Side-chain replacements in a minibinder against a bacterial CULT domain

The starting design is a helical minibinder of 86 residues, modelled with its first and fourth helices against a bacterial CULT domain-containing protein.

Target: MIPRFAECGFSPLRPLIFREMDGDFRGGGSTRLTSDEEIDTGNGNNWFYCRFCRARITSFSRMIEVNGSHCHVFANPHGKVFEIGCFSAAPGCVHHGTPTRECTWFTGCSWRFSLCAVCSAHLGWHYQSDLAGSFWGLVLANLVNS

Starting design: QSVVEEYKETQRERLKRLGLSSKIPQFEKFFDEKVEKYLKNPGKKLSEEEFLEELAKFIEGLDEKQKEAVERFYDNMYDFILALPQ

Backbone model:
Amino acid sequence: MIPRFAECGFSPLRPLIFREMDGDFRGGGSTRLTSDEEIDTGNGNNWFYCRFCRARITSFSRMIEVNGSHCHVFANPHGKVFEIGCFSAAPGCVHHGTPTRECTWFTGCSWRFSLCAVCSAHLGWHYQSDLAGSFWGLVLANLVNS
Amino acid sequence: QSVVEEYKETQRERLKRLGLSSKIPQFEKFFDEKVEKYLKNPGKKLSEEEFLEELAKFIEGLDEKQKEAVERFYDNMYDFILALPQ
């Protein structure tokens, strides 16, 4: 697992959790949990917050890899580029819209917009596989670590 | 219900809580116009200048707490529209 130095100004010392989407993608229970408690010593919360309203969205312990990477860069049909991080849970988000496969970035997954539960800021997408489970792809520029 | 309609509903409620119910029609007219323009023009960006001009008009006469909230509201809306894939 490679730390993320440049994303949203985060410290690269945060723990990375490698996880196949085993409940979602039939990964056979091969999820690895990696924790680095030393990275958390200066911040007991270990949370990512909404850039716009500072609500708690997700946590460093929920970071996962999808297709071999936590971080992905995609462009939507209008050319807007997103750098997203993959998470196993995002308690601060709600889903809006009907699931669709249109323009999906993750083959075999449908998606819905994932918005901040407090202020409705667009924070990313919720992806769901027909075979199993789900994950969140969150726009790293819309999360803050403080 | 579409993601656009759910977004508008949530933002209406936020404006009500800020004491800005009278500005809801202004918000919705601007929002609907920008969503329509954006979706009809693939590959074109939303004008930041137009958003700043609308923000300036929207905050006239508001107190500082309301101004701060509305600035975040417009920043949030700009980012939401940019994420629309259609």

On helix 1, Val3 rests against the target's His96 and Phe113, while Glu6 and Arg14 hydrogen-bond to the target. On helix 4, Asp79 pairs with target Arg51, and Phe80 and Ala83 cover a largely hydrophobic patch formed by target Phe82, Phe113, Leu115 and His122. All structures and outcomes here are predictions, untested by experiment. Each round modifies the best design so far, called the reference.

Round 1. The binder receives lysine in place of Arg14, which bonds to the backbone of target Cys119, and tyrosine in place of Ala83, which touches target Phe82, Phe113 and His122. Predicted binding is greatly reduced, and no reliable pose emerges. Tyrosine may be too large for the patch, although the lysine could also contribute.

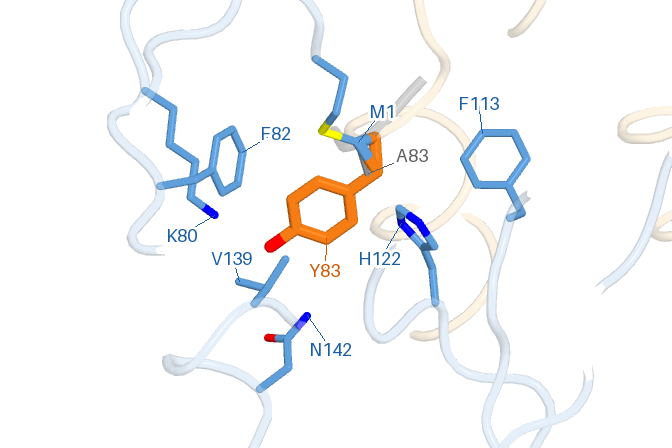
Tyrosine (orange) in place of binder Ala83 (gray), with target residues in blue, including Phe82, Phe113 and His122. These views use one predicted model apiece and draw its polar contacts as dashes; the discussion ignores those that don't recur across predictions.

Round 2. Leucine goes in place of binder Phe80, which lies against target Phe113 and Leu115. Predicted binding is sharply reduced. The binder cannot be placed with confidence, suggesting that hydrophobicity alone does not substitute for the ring's size and shape.

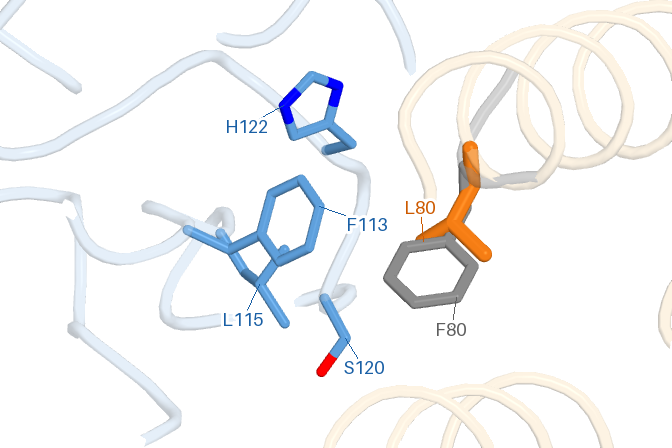
Leucine in place of binder Phe80, with target Phe113, Leu115 and His122.

Round 3. The binder takes glutamate in place of Lys44, methionine in place of Lys45 and serine in place of Asp79. Neither lysine has a lasting contact; the aspartate forms a salt bridge with target Arg51. Predicted binding is greatly improved, and this becomes the reference. In a shifted pose, Glu44 bonds through its backbone to target His78, Met45 lies against target Lys80, and Ser79 touches target Phe52 and hydrogen-bonds to target Asn142. Binder Thr10 and Gln11 also gain bonds to target Ser120 and Cys119, respectively. The small serine may allow a better seating, but the replacements cannot be credited separately.

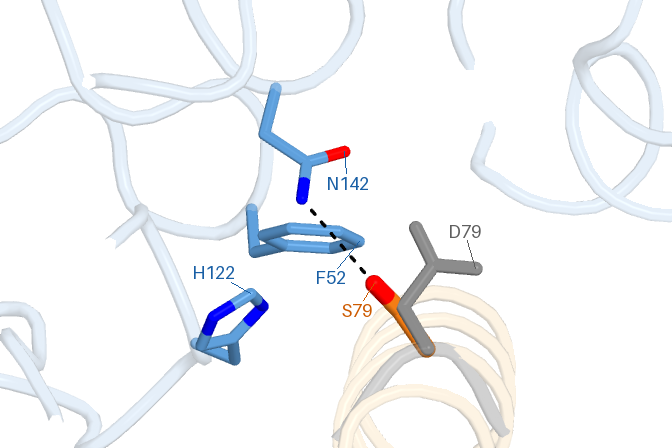
Serine in place of binder Asp79, with target Phe52, His122 and Asn142, the old binder overlaid on the new pose.

Round 4. This round puts leucine in place of binder Asn41, which grazes target His78, and aspartate in place of Glu71, which has no regular partner. Predicted binding is much reduced. Neither new residue gains a contact, and small packing changes around target Phe113 do not readily explain the loss.

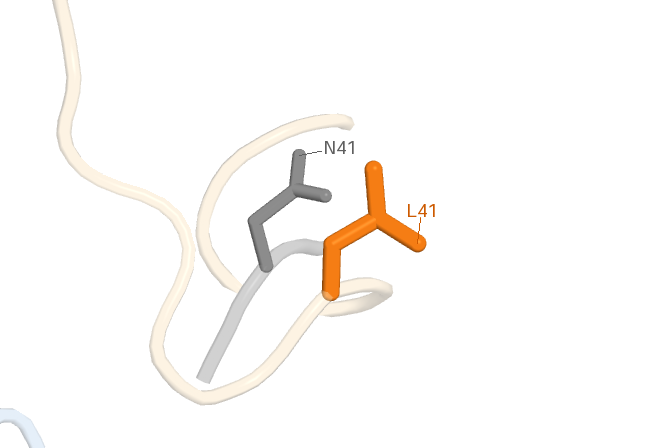
Leucine in place of binder Asn41, with no target residue near enough to draw.

Round 5. Glutamine stands in place of binder Tyr7, which rests on target Ser120, and isoleucine in place of Phe51, which makes no persistent target contact. Predicted binding is strongly reduced, leaving no dependable pose. Losing the rings might weaken the interface, the binder's own packing, or both.

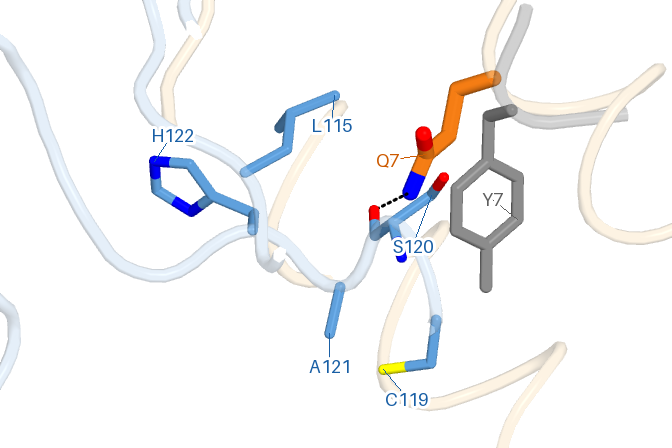
Glutamine in place of binder Tyr7, with target Leu115, Cys119 and Ser120.

Round 6. The binder carries alanine in place of Arg14, which touches target Cys119, and arginine in place of Glu44, whose backbone bonds to target His78. Predicted binding is greatly reduced. Ala14 loses contact, Arg44 only brushes His78, and the pose moves. Binder Thr10 and Gln11 also release Cys119, so a loosened helix 1 is a plausible cause.

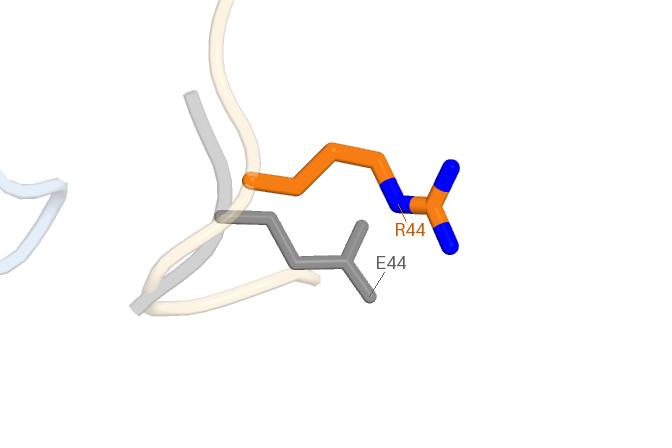
Arginine in place of binder Glu44, with no target residue within drawing range.

Round 7. Serine goes in place of binder Asn76, which touches target Phe52 and Ala121 and bonds to the backbone of target Cys119. The result is much reduced predicted binding. Serine keeps the packing but lacks the bond, and binder Thr10 also leaves Cys119. Asparagine's longer reach and shape probably fit this site better.

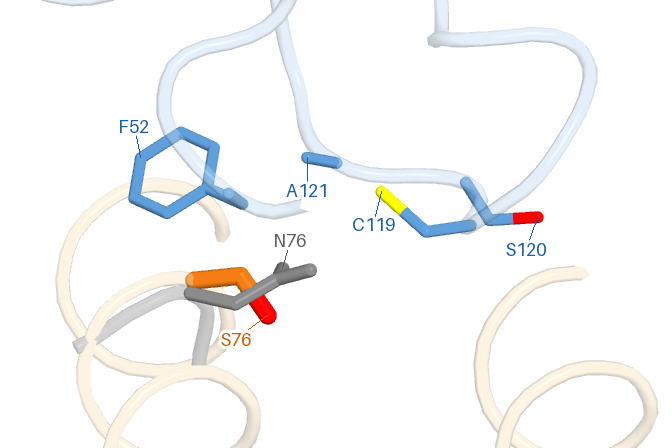
Serine in place of binder Asn76, with target Phe52, Cys119 and Ala121.

Round 8. The binder receives tryptophan in place of Arg14, phenylalanine in place of Glu48 and tyrosine in place of Ala83. On the target, the arginine touches Cys119, the glutamate skims Pro15 and Ile17, and the alanine meets Phe82 and His122. Predicted binding is sharply reduced, with no trustworthy pose. Tyr83 is shared with round 1, again suggesting crowding.

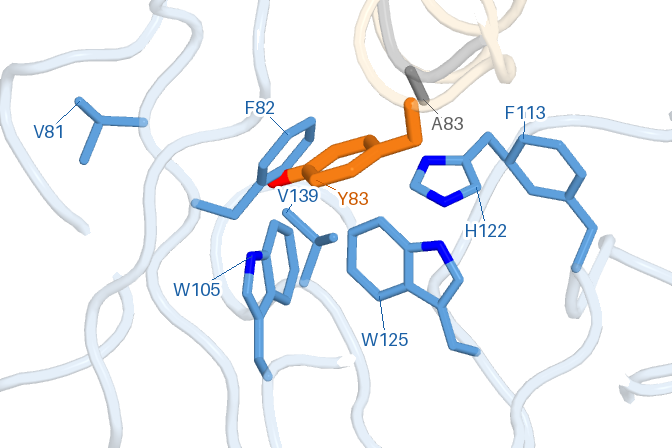
Tyrosine in place of binder Ala83, overlaid on the earlier pose, with target Phe82, Phe113 and His122.

Round 9. Tryptophan in place of binder Phe51, which has no regular target partner, accompanies tyrosine in place of Ala83, which sits against target Phe82 and His122. Predicted binding is greatly reduced, and the placement is again uncertain. With binder Arg14 intact this time, suspicion of Tyr83 grows, though it has not been tested alone.

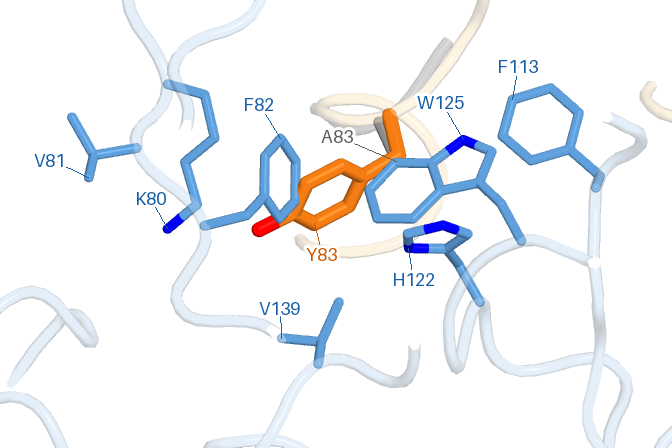
Tyrosine in place of binder Ala83, superposed on the earlier pose, with target Lys80, Phe82 and His122.

Round 10. The binder takes leucine in place of Arg14, serine in place of Asn41 and phenylalanine in place of Glu48. The arginine contacts target Cys119, the asparagine grazes target His78, and the glutamate skims target Pro15 and Ile17. Predicted binding is strongly reduced. Ser41 still grazes His78, but neither hydrophobic newcomer finds a partner. The pose shifts and binder Thr10 and Gln11 lose their hydrogen bonds, perhaps because Arg14 helps position helix 1.

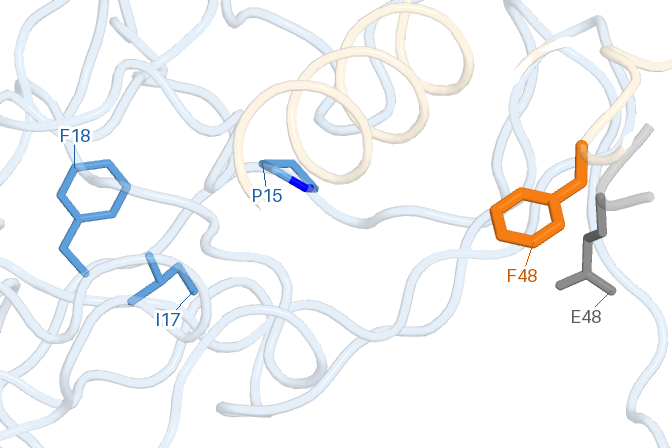
Phenylalanine in place of binder Glu48, with target Pro15, Ile17 and Phe18.

Round 11. The replacements are isoleucine in place of Thr10, glutamine in place of Glu44 and glutamate in place of Asp75. On the target, the threonine touches Cys119 and bonds to Ser120, the Glu44 backbone bonds to His78, and the aspartate pairs with Arg51 while touching Phe18 and Phe52. Predicted binding is much reduced. Gln44 preserves the backbone bond, but Ile10 merely touches Ser120 and Glu75 retains only Phe52. The lost hydroxyl bond and salt bridge are both likely costs.

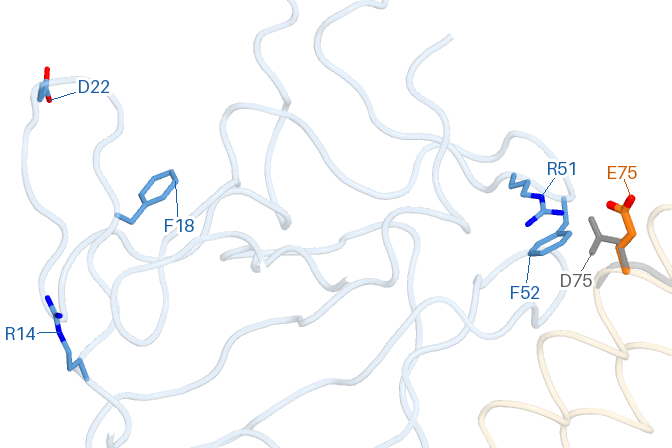
Glutamate in place of binder Asp75, with target Phe18, Arg51 and Phe52.

Round 12. Valine goes in place of binder Glu6, which touches and hydrogen-bonds to target His96. Predicted binding is improved, giving a new reference. Val6 still lies against His96, while binder Val3 trades that residue for target Leu115. A compact nonpolar group may suit the histidine ring better. The gain comes despite lost hydrogen bonds from binder Glu44 and Asn76, so the missing bond may not fully explain round 7.

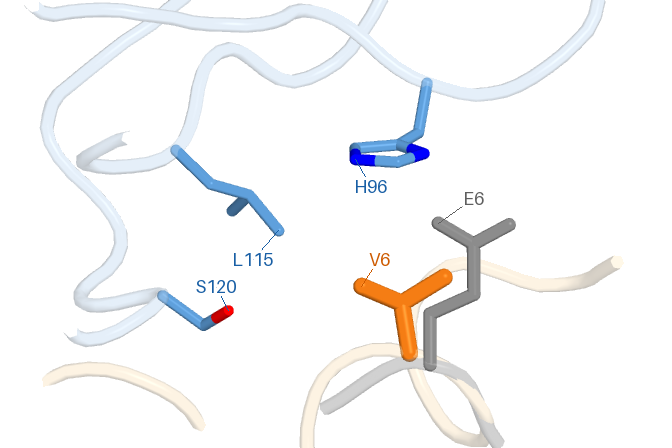
Valine in place of binder Glu6, with target His96, Leu115 and Ser120.

Round 13. The binder carries tyrosine in place of Arg14 and glycine in place of Arg72; these arginines lightly touch target Cys119 and Phe52, respectively. Predicted binding is sharply reduced. The pose moves, Tyr14 finds no lasting contact, and Gly72 stays marginal. Losing Arg14 may again unsettle helix 1, and flexible glycine may weaken helix 4.

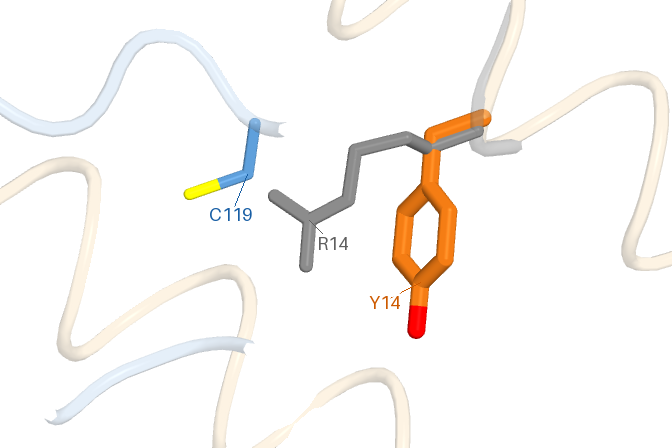
Tyrosine in place of binder Arg14, with target Cys119.

Round 14. Threonine stands in place of binder Val3, which contacts target Phe113 and Leu115, and valine in place of Tyr7, which rests on target Ser120. Together they leave predicted binding greatly reduced. Thr3 keeps only Phe113, Val7 just reaches Leu115, and binder Thr10 and Gln11 release target Cys119. Helix 1 probably offers too little nonpolar surface.

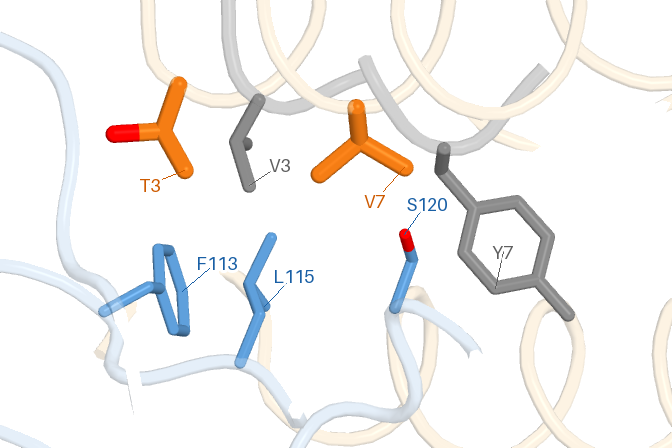
Threonine in place of binder Val3 and valine in place of Tyr7, with target Phe113, Leu115 and Ser120.

Round 15. Tyrosine goes in place of binder Phe80, now against target Leu115 and His122. Predicted binding is strongly reduced. Tyr80 keeps only Leu115, which binder Val3 no longer touches. The added hydroxyl may be poorly accommodated; together with round 2, this suggests a narrow preference for phenylalanine.

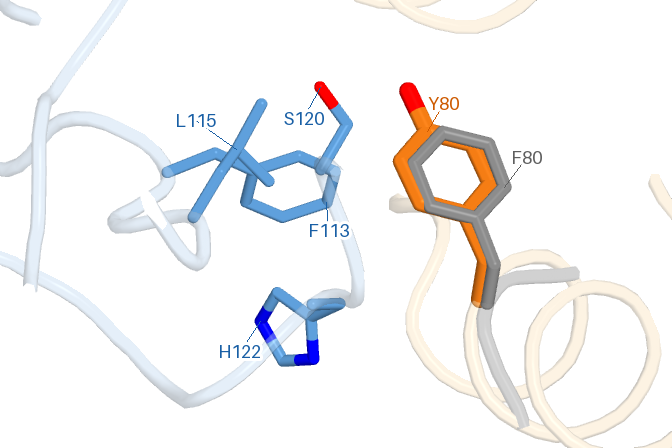
Tyrosine in place of binder Phe80, with target Phe113, Leu115 and His122.

Round 16. The binder takes isoleucine in place of Tyr7, glutamine in place of Arg72 and phenylalanine in place of Leu82. The tyrosine contacts target Ser120, the arginine brushes target Phe52, and the leucine touches target Lys80 while its backbone bonds to target Asn76. Predicted binding is much reduced, without a credible pose. Losing the ring at position 7 echoes rounds 5 and 14, though the other replacements may contribute.

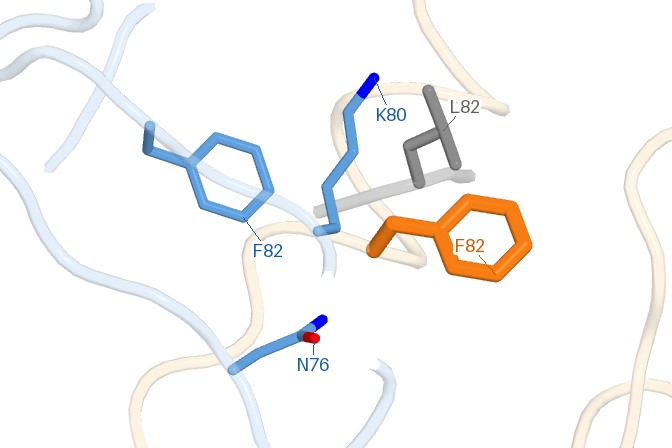
Phenylalanine in place of binder Leu82, with target Asn76, Lys80 and Phe82.

Round 17. Tryptophan goes in place of binder Tyr7, which rests on target Ser120, and glutamine in place of Lys34, which has no lasting target contact. Predicted binding is improved, and both are kept. Trp7 stays on Ser120, binder Asn76 regains its bond to target Cys119, and binder Pro85 meets target Phe113. Since Gln34 gains no contact, the broader ring is the likelier cause, although it is not isolated.

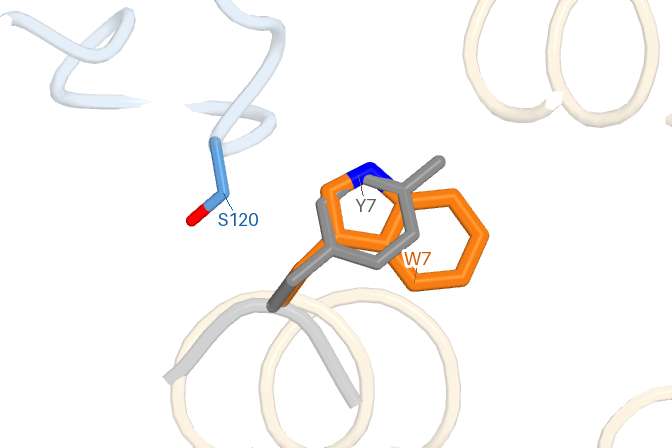
Tryptophan in place of binder Tyr7, with target Ser120.

The best design combines the replacements from rounds 3, 12 and 17. Its interface is confidently modelled, and its predicted binding is greatly improved over the start.

Final design: QSVVEVWKETQRERLKRLGLSSKIPQFEKFFDEQVEKYLKNPGEMLSEEEFLEELAKFIEGLDEKQKEAVERFYDNMYSFILALPQ

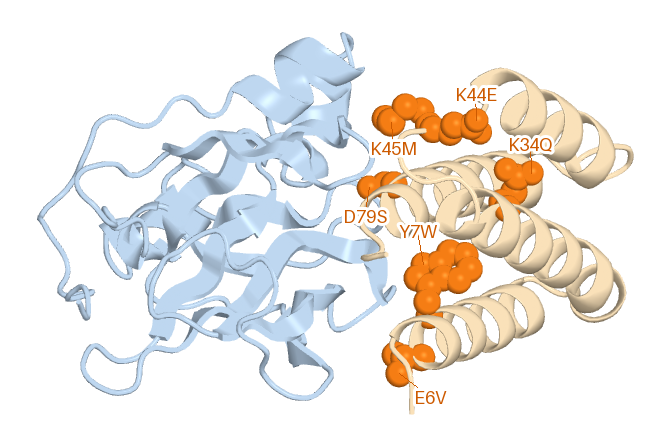
The final complex, with the target pale blue, the binder pale orange and side chains that differ from the start as orange spheres.

Against this target, the predictions favor an interface carried by two helices and a loop. On helix 1, they favor compact nonpolar residues at positions 3 and 6 against target Phe113, Leu115 and His96, and an aromatic ring at 7 over target Ser120. Binder Thr10, Gln11 and Arg14 supply hydrogen bonds and packing around target Cys119 and Ser120. In the loop, the Glu44 backbone meets target His78, and Met45 meets target Lys80.

On helix 4, the favored pattern is aspartate at 75 for target Arg51, asparagine at 76 for the target's Cys119 backbone, a small polar serine at 79 for target Asn142, and a tiny alanine at 83 against the aromatic patch. Phenylalanine is preferred at 80, even though it is not among the final model's contacts. The predictions argue against shortening binder Asn76 or exchanging Phe80 for leucine or tyrosine. Less certainly, because these changes always come with others, they also disfavor a bulky residue at 83, a nonaromatic one at 7 and the loss of binder Arg14.